How can an antibody grip a helical surface that mixes acidic, basic and nonpolar side chains? Charged groups give up water when covered, so they generally need polar partners in return. That is the problem posed by this site on a DUF1641 domain-containing protein from Aeromonas.

Target sequence: MNSHIKTKLAQVDALASALHHTCFRNVELLDSQLLIDLLNPLADLIDELEEMCTGTELAAMTQRNSRYLAAMLKVIAGNQSMVEPCMMADLLIPILTSLDAVEVQIRQVNVMGSGARQELHS

Starting antibody Fv: VH: QVQLVQSGAEVKKPGASVKVSCKASGYTFEDRLINWMRQAPGQGLEWMGWINPDSGTTKYADKFQGRVTFTLDTSISTAYMELSRLRSDDTAVYYCARSWVWSSPFKYWGQGTLVTVSS VL: DVVMTQSPLSLPVTLGQPASISCRSSQSLVRSGGQTFLHWYLQKPGQSPQLLIYKASNRHSGVPDRFSGSGSGTDFTLKISRVEAEDVGVYYCMQTLQLPLTFGQGTKLEIK

The predicted pose of the binder on its target:
Amino acid sequence: MNSHIKTKLAQVDALASALHHTCFRNVELLDSQLLIDLLNPLADLIDELEEMCTGTELAAMTQRNSRYLAAMLKVIAGNQSMVEPCMMADLLIPILTSLDAVEVQIRQVNVMGSGARQELHS
Amino acid sequence: QVQLVQSGAEVKKPGASVKVSCKASGYTFEDRLINWMRQAPGQGLEWMGWINPDSGTTKYADKFQGRVTFTLDTSISTAYMELSRLRSDDTAVYYCARSWVWSSPFKYWGQGTLVTVSS
Amino acid sequence: DVVMTQSPLSLPVTLGQPASISCRSSQSLVRSGGQTFLHWYLQKPGQSPQLLIYKASNRHSGVPDRFSGSGSGTDFTLKISRVEAEDVGVYYCMQTLQLPLTFGQGTKLEIK
């Protein structure tokens, strides 16, 4: 796995997790424009990750991240000026799940490679 | 490979209308806004508005309200900008550009379409 | 409308030397949450604009690290540490704080 892709994936995951955690703990309605502003950096990172993964085995997963974020933005834009925190948290779950799946795939590839080398030496 | 490909140059007379196309590829067309800008010869850039391909919702800059119309053909991932009642000062290169939301930067631009309005 | 004012409008630079372009807005471009809605573009001769810097200081993917952006509130600067021949063109700042979106007048960078 390209070290730049791992770094970007970690950045995307960290920001999405922080947004989810913050939204999950809040019970007050959130301003929709504030939510869009908070999602802008996540959109930037997801764009960068998708571009890095073009032509790789991760391309389909990272394209799904873009689709999930686009769907989230449509829901927020379709509401009035305020959004419930639980809806925001629920909308982040598909993105977090997709990022976890990419991380698992990276670990499985590394374990297979490490295990094969260890088997050959032992 | 995100790409926005615009229609070719046009020459129009004052009072006519022009319709410029912007064909998107390399992403899901409905997931991003399409913005329209223009640039008069030797001058700077001017934002004309945006269209949301998912909903068809539009926003027009006040200067163009009443003369510009944005439309879509989602079956071919194409956005259109129509400017009516053309004047000589509408002579410009017209650009489309993609953004996440209206407050996002424009990462991908079309190649531009020169529209010349002359009698 | 937010007025964006660039200076200088013309910037001749010796190859390999630094360059600095100023952009001033008629009102603060910072919203609650701390983000700055100011972006920089380069339009090379005969080309469409390309994004260089977004949100005042973030380099777009593929932009060389000799480009940097700084500033806050109403005063912003784009710096090029060592100008190369491929940097020739017109530089624009753009605000996305509020509609209508507005651009600066442009700064034409030329090699002298």
């Amino acid at each position: 796995m390209n070290s730049h892709i791992k770094t970007k994936l970690a950045q995307v995951d960290a920001l999405a997790s922080a947004l989810h955690h913050t939204c999950f703990r809040n019970v007050e309605l959130l301003d929709s424009q504030l939510l869009i502003d908070l999602l802008n950096p996540l959109a930037d990172l997801i764009d960068e990750l998708e571009e890095m993964c073009t032509g790789t085995e991760l391309a389909a997963m990272t394209q799904r991240n873009s689709r999930y974020l686009a769907a989230m933005l449509k829901v927020i834009a379709g509401n009035q000026s305020m959004v419930e925190p639980c809806m925001m948290a629920d909308l982040l779950i598909p993105i977090l799940t997709s990022l976890d799946a990419v991380e698992v795939q990276i670990r499985q590839v590394n374990v297979m490679g490490s295990g094969a080398r260890q088997e050959l030496h032992s | 490979q995100v790409q926005l490909v615009q229609s070719g140059a046009e020459v129009k007379k004052p009072g006519a209308s022009v319709k410029v196309s912007c064909k998107a590829s390399g992403y899901t067309f409905e997931d991003r806004l399409i913005n329209w800008m223009r640039q008069a010869p030797g001058q700077g850039l001017e934002w004309m508005g945006w269209i949301n391909p998912d909903s068809g919702t539009t926003k027009y800059a006040d200067k163009f309200q009443g003369r510009v119309t944005f439309t879509l053909d989602t079956s071919i991932s194409t956005a259109y900008m129509e400017l009516s009642r053309l004047r000589s000062d509408d002579t410009a290169v017209y650009y489309c550009a993609r953004s996440w939301v209206w407050s996002s930067p424009f990462k991908y631009w079309g190649q531009g379409t020169l529209v010349t309005v002359s009698s | 409308d937010v007025v964006m004012t660039q200076s200088p409008l013309s910037l001749p630079v010796t190859l390999g030397q630094p360059a600095s372009i100023s952009c001033r807005s008629s009102q603060s471009l910072v919203r609650s949450g701390g983000q700055t809605f100011l972006h920089w573009y380069l339009q090379k001769p005969g080309q469409s604009p390309q994004l260089l810097i977004y949100k005042a200081s973030n380099r777009h993917s593929g932009v060389p690290d000799r480009f940097s952006g700084s500033g806050s509130g109403t005063d912003f600067t784009l710096k090029i540490s060592r100008v190369e021949a491929e940097d020739v063109g017109v530089y624009y700042c753009m605000q996305t704080l509020q509609l209508p979106l507005t651009f600066g007048q442009g700064t034409k960078l030329e090699i002298k």

All structures and effects here come from computational prediction, not measurement. Binder residues carry a VH or VL label, and numbering is sequential along each chain. Each mutant is made from, and compared with, the best design so far, called the working design.

Does VH Trp100→Asn weaken binding?

Result: Yes, it is predicted to weaken it greatly. This CDR-H3 tryptophan lies against target Ala43, Asp47, Ser66, Leu69, Ala70 and Leu73, and hydrogen-bonds to that aspartate. With asparagine, no reliable binding arrangement emerges, probably because a small amide cannot replace the broad ring.

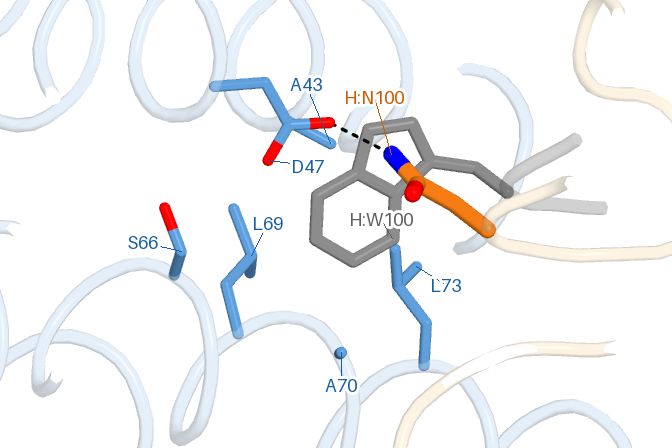
VH Trp100→Asn near target Ala43, Asp47, Leu69 and Leu73, with the old side chain gray, the new one orange and target residues blue. Here and below, any dashes link polar atoms that lie close in one sampled model; some don't hold up in repeat predictions, and the text doesn't count them.

What is the expected affinity change for VH Glu30→Thr/VL His60→Lys?

Result: An increase. VH position 30, in CDR-H1, only grazes target Lys74 either way. In CDR-L2, the histidine has no steady contact, while the lysine just reaches target Glu48 and Glu51. Charge attraction may help, but neither mutation can be credited alone. Both enter the working design.

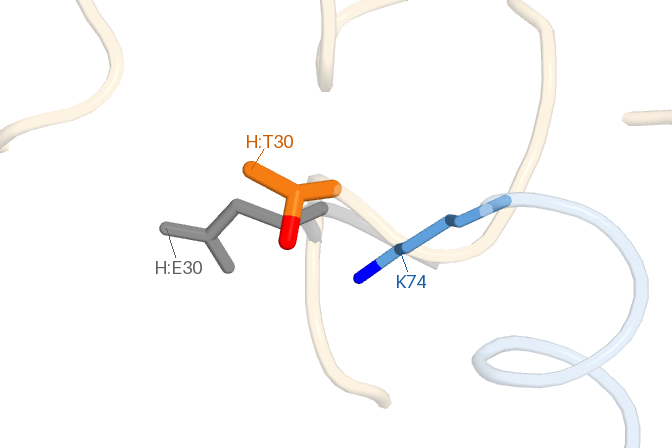
VH Glu30→Thr beside target Lys74.

Will VH Trp102→Arg/VL Arg59→Tyr let the binder engage the target more strongly?

Result: No, less strongly, by prediction. The CDR-H3 tryptophan rests on target Gln33 and hydrogen-bonds to it, whereas arginine hardly reaches it. VL position 59 stays at the fringe of target Glu48 but loses its positive charge. Either loss could matter.

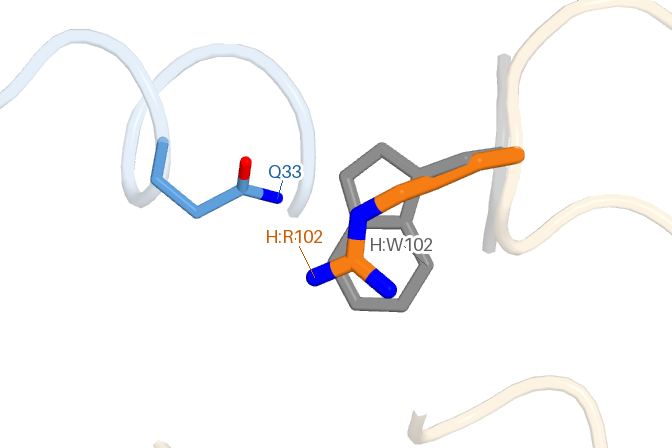
VH Trp102→Arg beside target Gln33.

Is VH Thr28→Ser/VH Asp31→Thr something I'd regret ordering?

Result: Probably; predicted binding gets much worse. Both original CDR-H1 residues contact target Arg67, and the aspartate forms salt bridges with it and target Lys74. The mutant cannot be placed with confidence. Losing the negative charge is a plausible cause, though the serine may contribute.

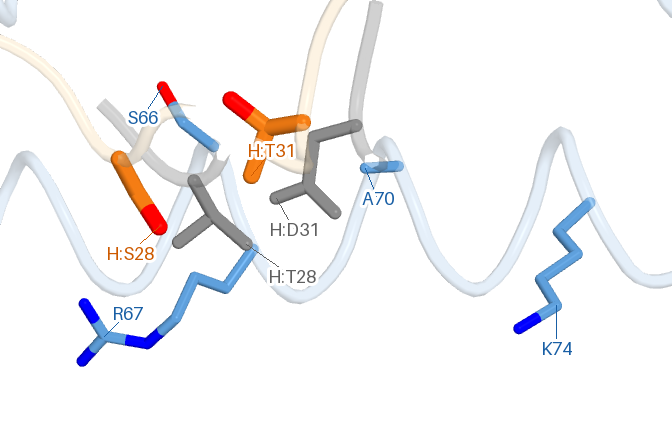
VH Thr28→Ser/VH Asp31→Thr near target Ser66, Arg67, Ala70 and Lys74.

Does VH Thr30→Asn/VH Trp100→Asn weaken binding?

Result: Yes, severely in the prediction, which leaves the complex uncertain. VH Thr30 only brushes target Lys74, while the tryptophan supplies extensive packing and hydrogen bonds to target Asp47 and the Ala43 backbone. Its replacement is already very damaging alone, so this says little about VH Asn30.

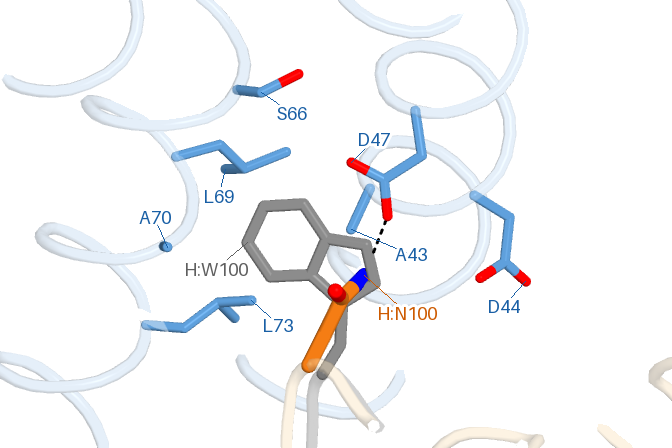
VH Trp100→Asn among target Ala43, Asp47, Ser66, Leu69 and Leu73.

What affinity change is expected for VH Thr28→Asp/VH Ser103→Leu?

Result: A large decrease. The threonine hydrogen-bonds to target Arg67 and the CDR-H3 serine to target Asn40. No dependable structure results for the mutant. Leucine is bulkier and lacks a hydroxyl, which could be the cause, but the two effects are not separated.

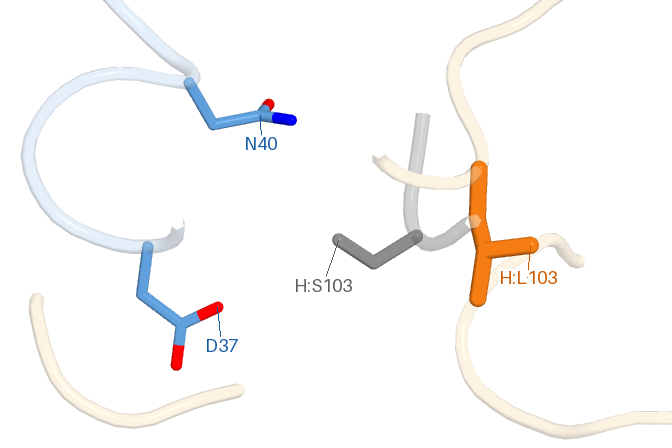
VH Ser103→Leu near target Asp37 and Asn40.

Will VL Phe37→Tyr give a stronger hold on the target?

Result: No, the modelled hold is about as strong. This CDR-L1 phenylalanine lightly touches target Asp37 and Asn40, and tyrosine adds a hydrogen bond to the aspartate. That bond may merely replace one with water. The working design keeps phenylalanine.

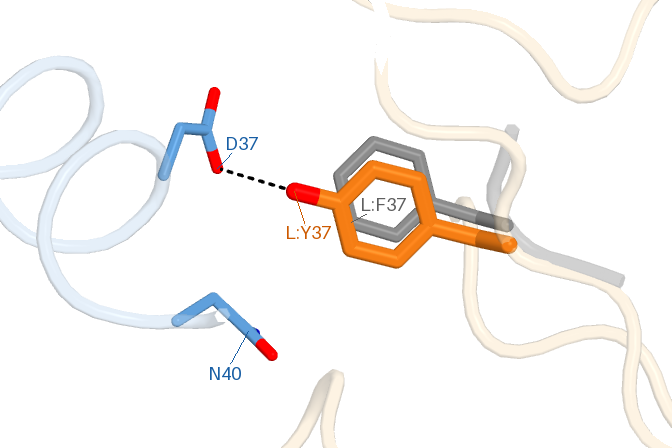
VL Phe37→Tyr near target Asp37 and Asn40.

Would I regret ordering VH Asp54→Tyr, binding-wise?

Result: Not really; predicted binding is essentially unchanged. This CDR-H2 position loses its salt bridge to target Lys74 but still lies against it. Elsewhere, the VL Ser61 backbone gains a hydrogen bond to target Glu48. The salt bridge seems dispensable, although the working design retains aspartate.

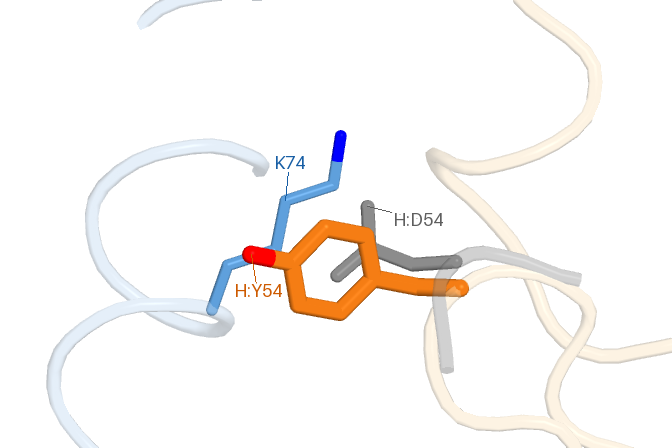
VH Asp54→Tyr beside target Lys74.

Does VH Ser103→Phe weaken binding?

Result: Yes, the computed loss is large. Phenylalanine cannot make serine's hydrogen bond to target Asn40, and the mutant has no trustworthy placement. Together with the leucine-containing mutant, this suggests a position suited to a small polar side chain.

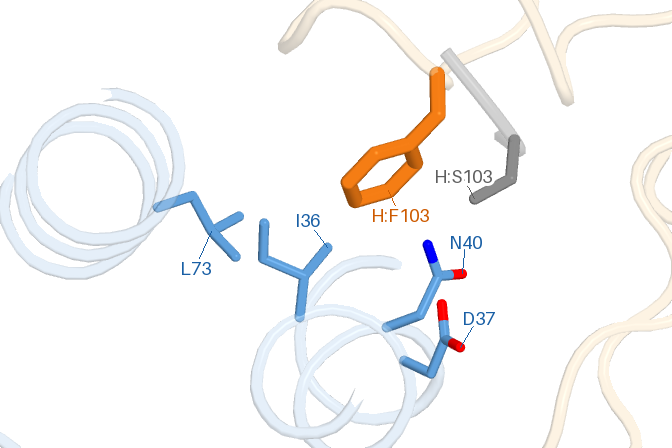
VH Ser103→Phe near target Ile36, Asp37, Asn40 and Leu73.

What is the expected affinity change for VH Pro105→Leu?

Result: A steep decrease. The proline only skims target Asp44, so direct contact does not explain why the mutant lacks a convincing complex. Proline restricts the backbone and may hold CDR-H3 in a shape that positions its neighbours.

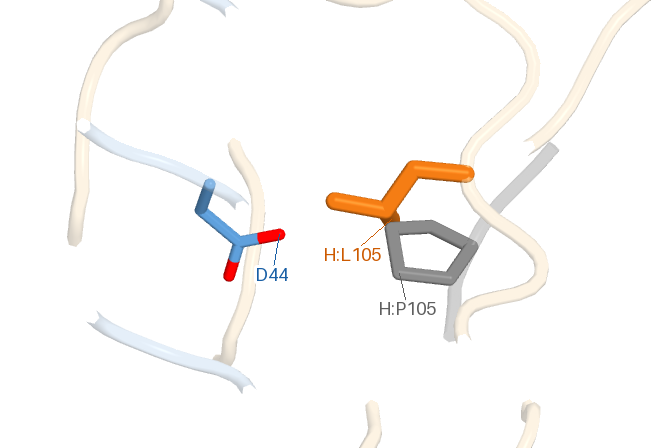
VH Pro105→Leu beside target Asp44.

Will VH Asp31→Arg let the binder engage more strongly?

Result: No, far less strongly, according to the prediction. The aspartate pairs with target Arg67 and Lys74, and arginine would bring a positive charge to both. Repulsion is a reasonable inference, though the mutant's own position on the target is uncertain.

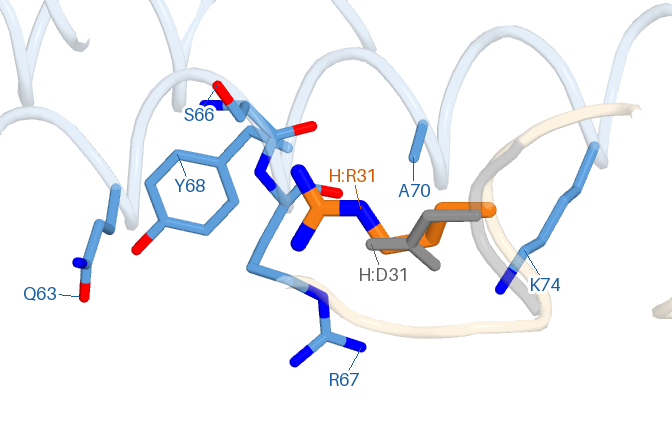
VH Asp31→Arg laid onto the working design's pose, near target Arg67, Ala70 and Lys74.

Is VH Thr30→Gln an order I'd regret?

Result: Probably; modelled binding gets worse. Both side chains make only glancing contact with target Lys74. The mutant even gains a salt bridge from VH Arg98 to target Asp47 and a hydrogen bond from VH Ser104 to target Asn40. The contacts do not explain the decline.

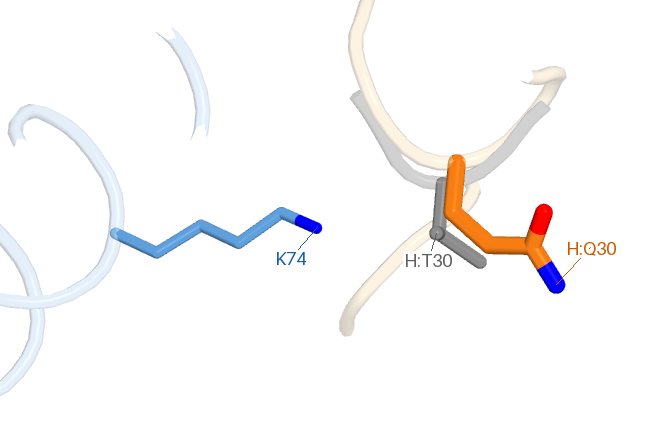
VH Thr30→Gln beside target Lys74.

Does VH Lys107→Arg weaken binding?

Result: No, it is predicted to strengthen it greatly. This CDR-H3 lysine pairs with target Asp47, whereas arginine forms salt bridges with target Asp47, Glu48 and Glu51. Its broad, flat guanidinium group probably spans the acidic cluster better than lysine's compact amine. VH Tyr108 also gains packing against target Glu51, and target Glu48 trades a hydrogen bond with VL Tyr54 for one with the VL Ser61 backbone. The arginine joins the working design.

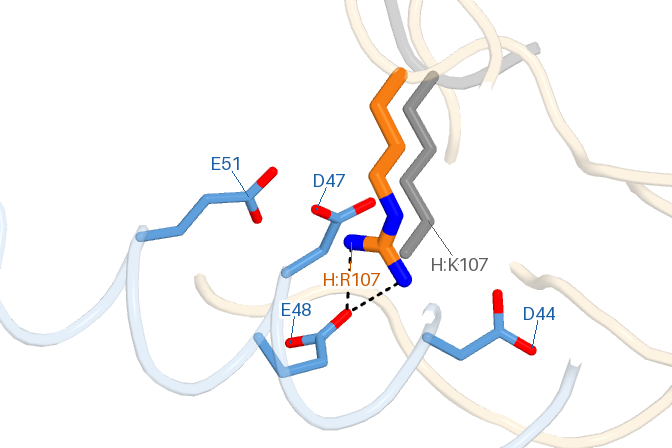
VH Lys107→Arg near target Asp44, Asp47, Glu48 and Glu51.

What affinity change is expected for VH Ser104→Glu/VH Arg107→Lys?

Result: A large decrease. Lysine pairs with target Asp44 and Asp47 but gives up the bridges to target Glu48 and Glu51. Glutamate hydrogen-bonds to target Asn40, which serine scarcely touches, yet brings negative charge close to target Asp44. Undoing the arginine may explain much of the loss, and repulsion may add to it.

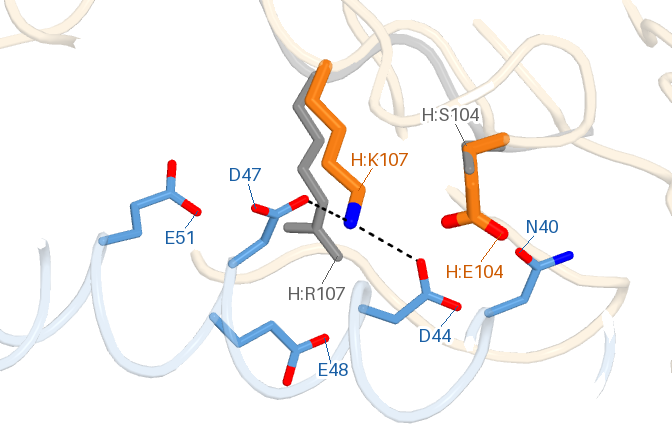
VH Ser104→Glu/VH Arg107→Lys near target Asn40, Asp44, Asp47, Glu48 and Glu51.

Will VH Asp31→Tyr make the binder engage more strongly?

Result: No, it is expected to engage less strongly. Tyrosine lies against target Ser66, Arg67 and Ala70, but the salt bridges to target Arg67 and Lys74 disappear, as does VH Thr28's hold on that arginine. New contacts elsewhere apparently do not compensate. Every replacement tried here is consistent with a preference for negative charge.

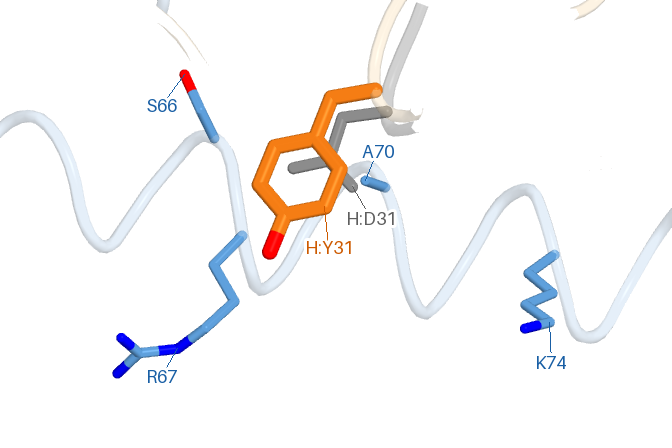
VH Asp31→Tyr near target Ser66, Arg67, Ala70 and Lys74.

Would I regret ordering VH Val101→Ser?

Result: Probably; computed binding gets worse. This CDR-H3 valine nestles against target Ile36 and Leu73, while serine only brushes target Asn40. A small polar group likely covers that hydrophobic patch poorly. VL Gln35 also loses a hydrogen bond to the backbone of target Asp37.

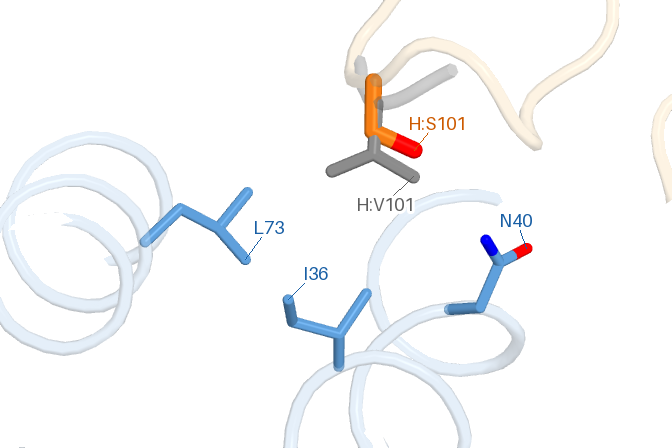
VH Val101→Ser near target Ile36, Asn40 and Leu73.

The best design overall carries VH Glu30→Thr/VH Lys107→Arg/VL His60→Lys. It is predicted to bind far better than the start, with a confidently modelled interface.

Final sequence: VH: QVQLVQSGAEVKKPGASVKVSCKASGYTFTDRLINWMRQAPGQGLEWMGWINPDSGTTKYADKFQGRVTFTLDTSISTAYMELSRLRSDDTAVYYCARSWVWSSPFRYWGQGTLVTVSS VL: DVVMTQSPLSLPVTLGQPASISCRSSQSLVRSGGQTFLHWYLQKPGQSPQLLIYKASNRKSGVPDRFSGSGSGTDFTLKISRVEAEDVGVYYCMQTLQLPLTFGQGTKLEIK

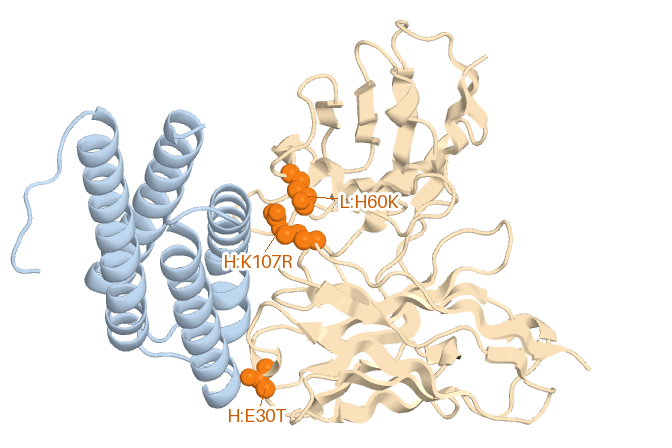
The final complex, with the target pale blue, the binder pale orange and side chains that differ from the start as orange spheres.

For this target, the predictions favor a hydrophobic centre flanked by complementary charges. At the centre, VH Trp100 supplies a large ring that both packs and hydrogen-bonds, and nonpolar VH Val101 covers target Ile36 and Leu73. Nearby, they favor small, polar VH Ser103 facing target Asn40, and VH Pro105, possibly for loop shape.

On the acidic side, arginine suits VH position 107 better than lysine, reaching target Asp47, Glu48 and Glu51. VL Lys60 also pairs with target Glu51 in the final complex, though its own contribution is not isolated. On the basic side, VH Asp31 provides the negative charge for target Arg67 and Lys74. VH position 54 and VL position 37 each tolerate tyrosine.

The predictions argue against making the hydrophobic centre smaller and more polar, putting bulky nonpolar groups at VH positions 103 or 105, replacing VH Thr30 with glutamine, and removing or reversing the charge of VH Asp31.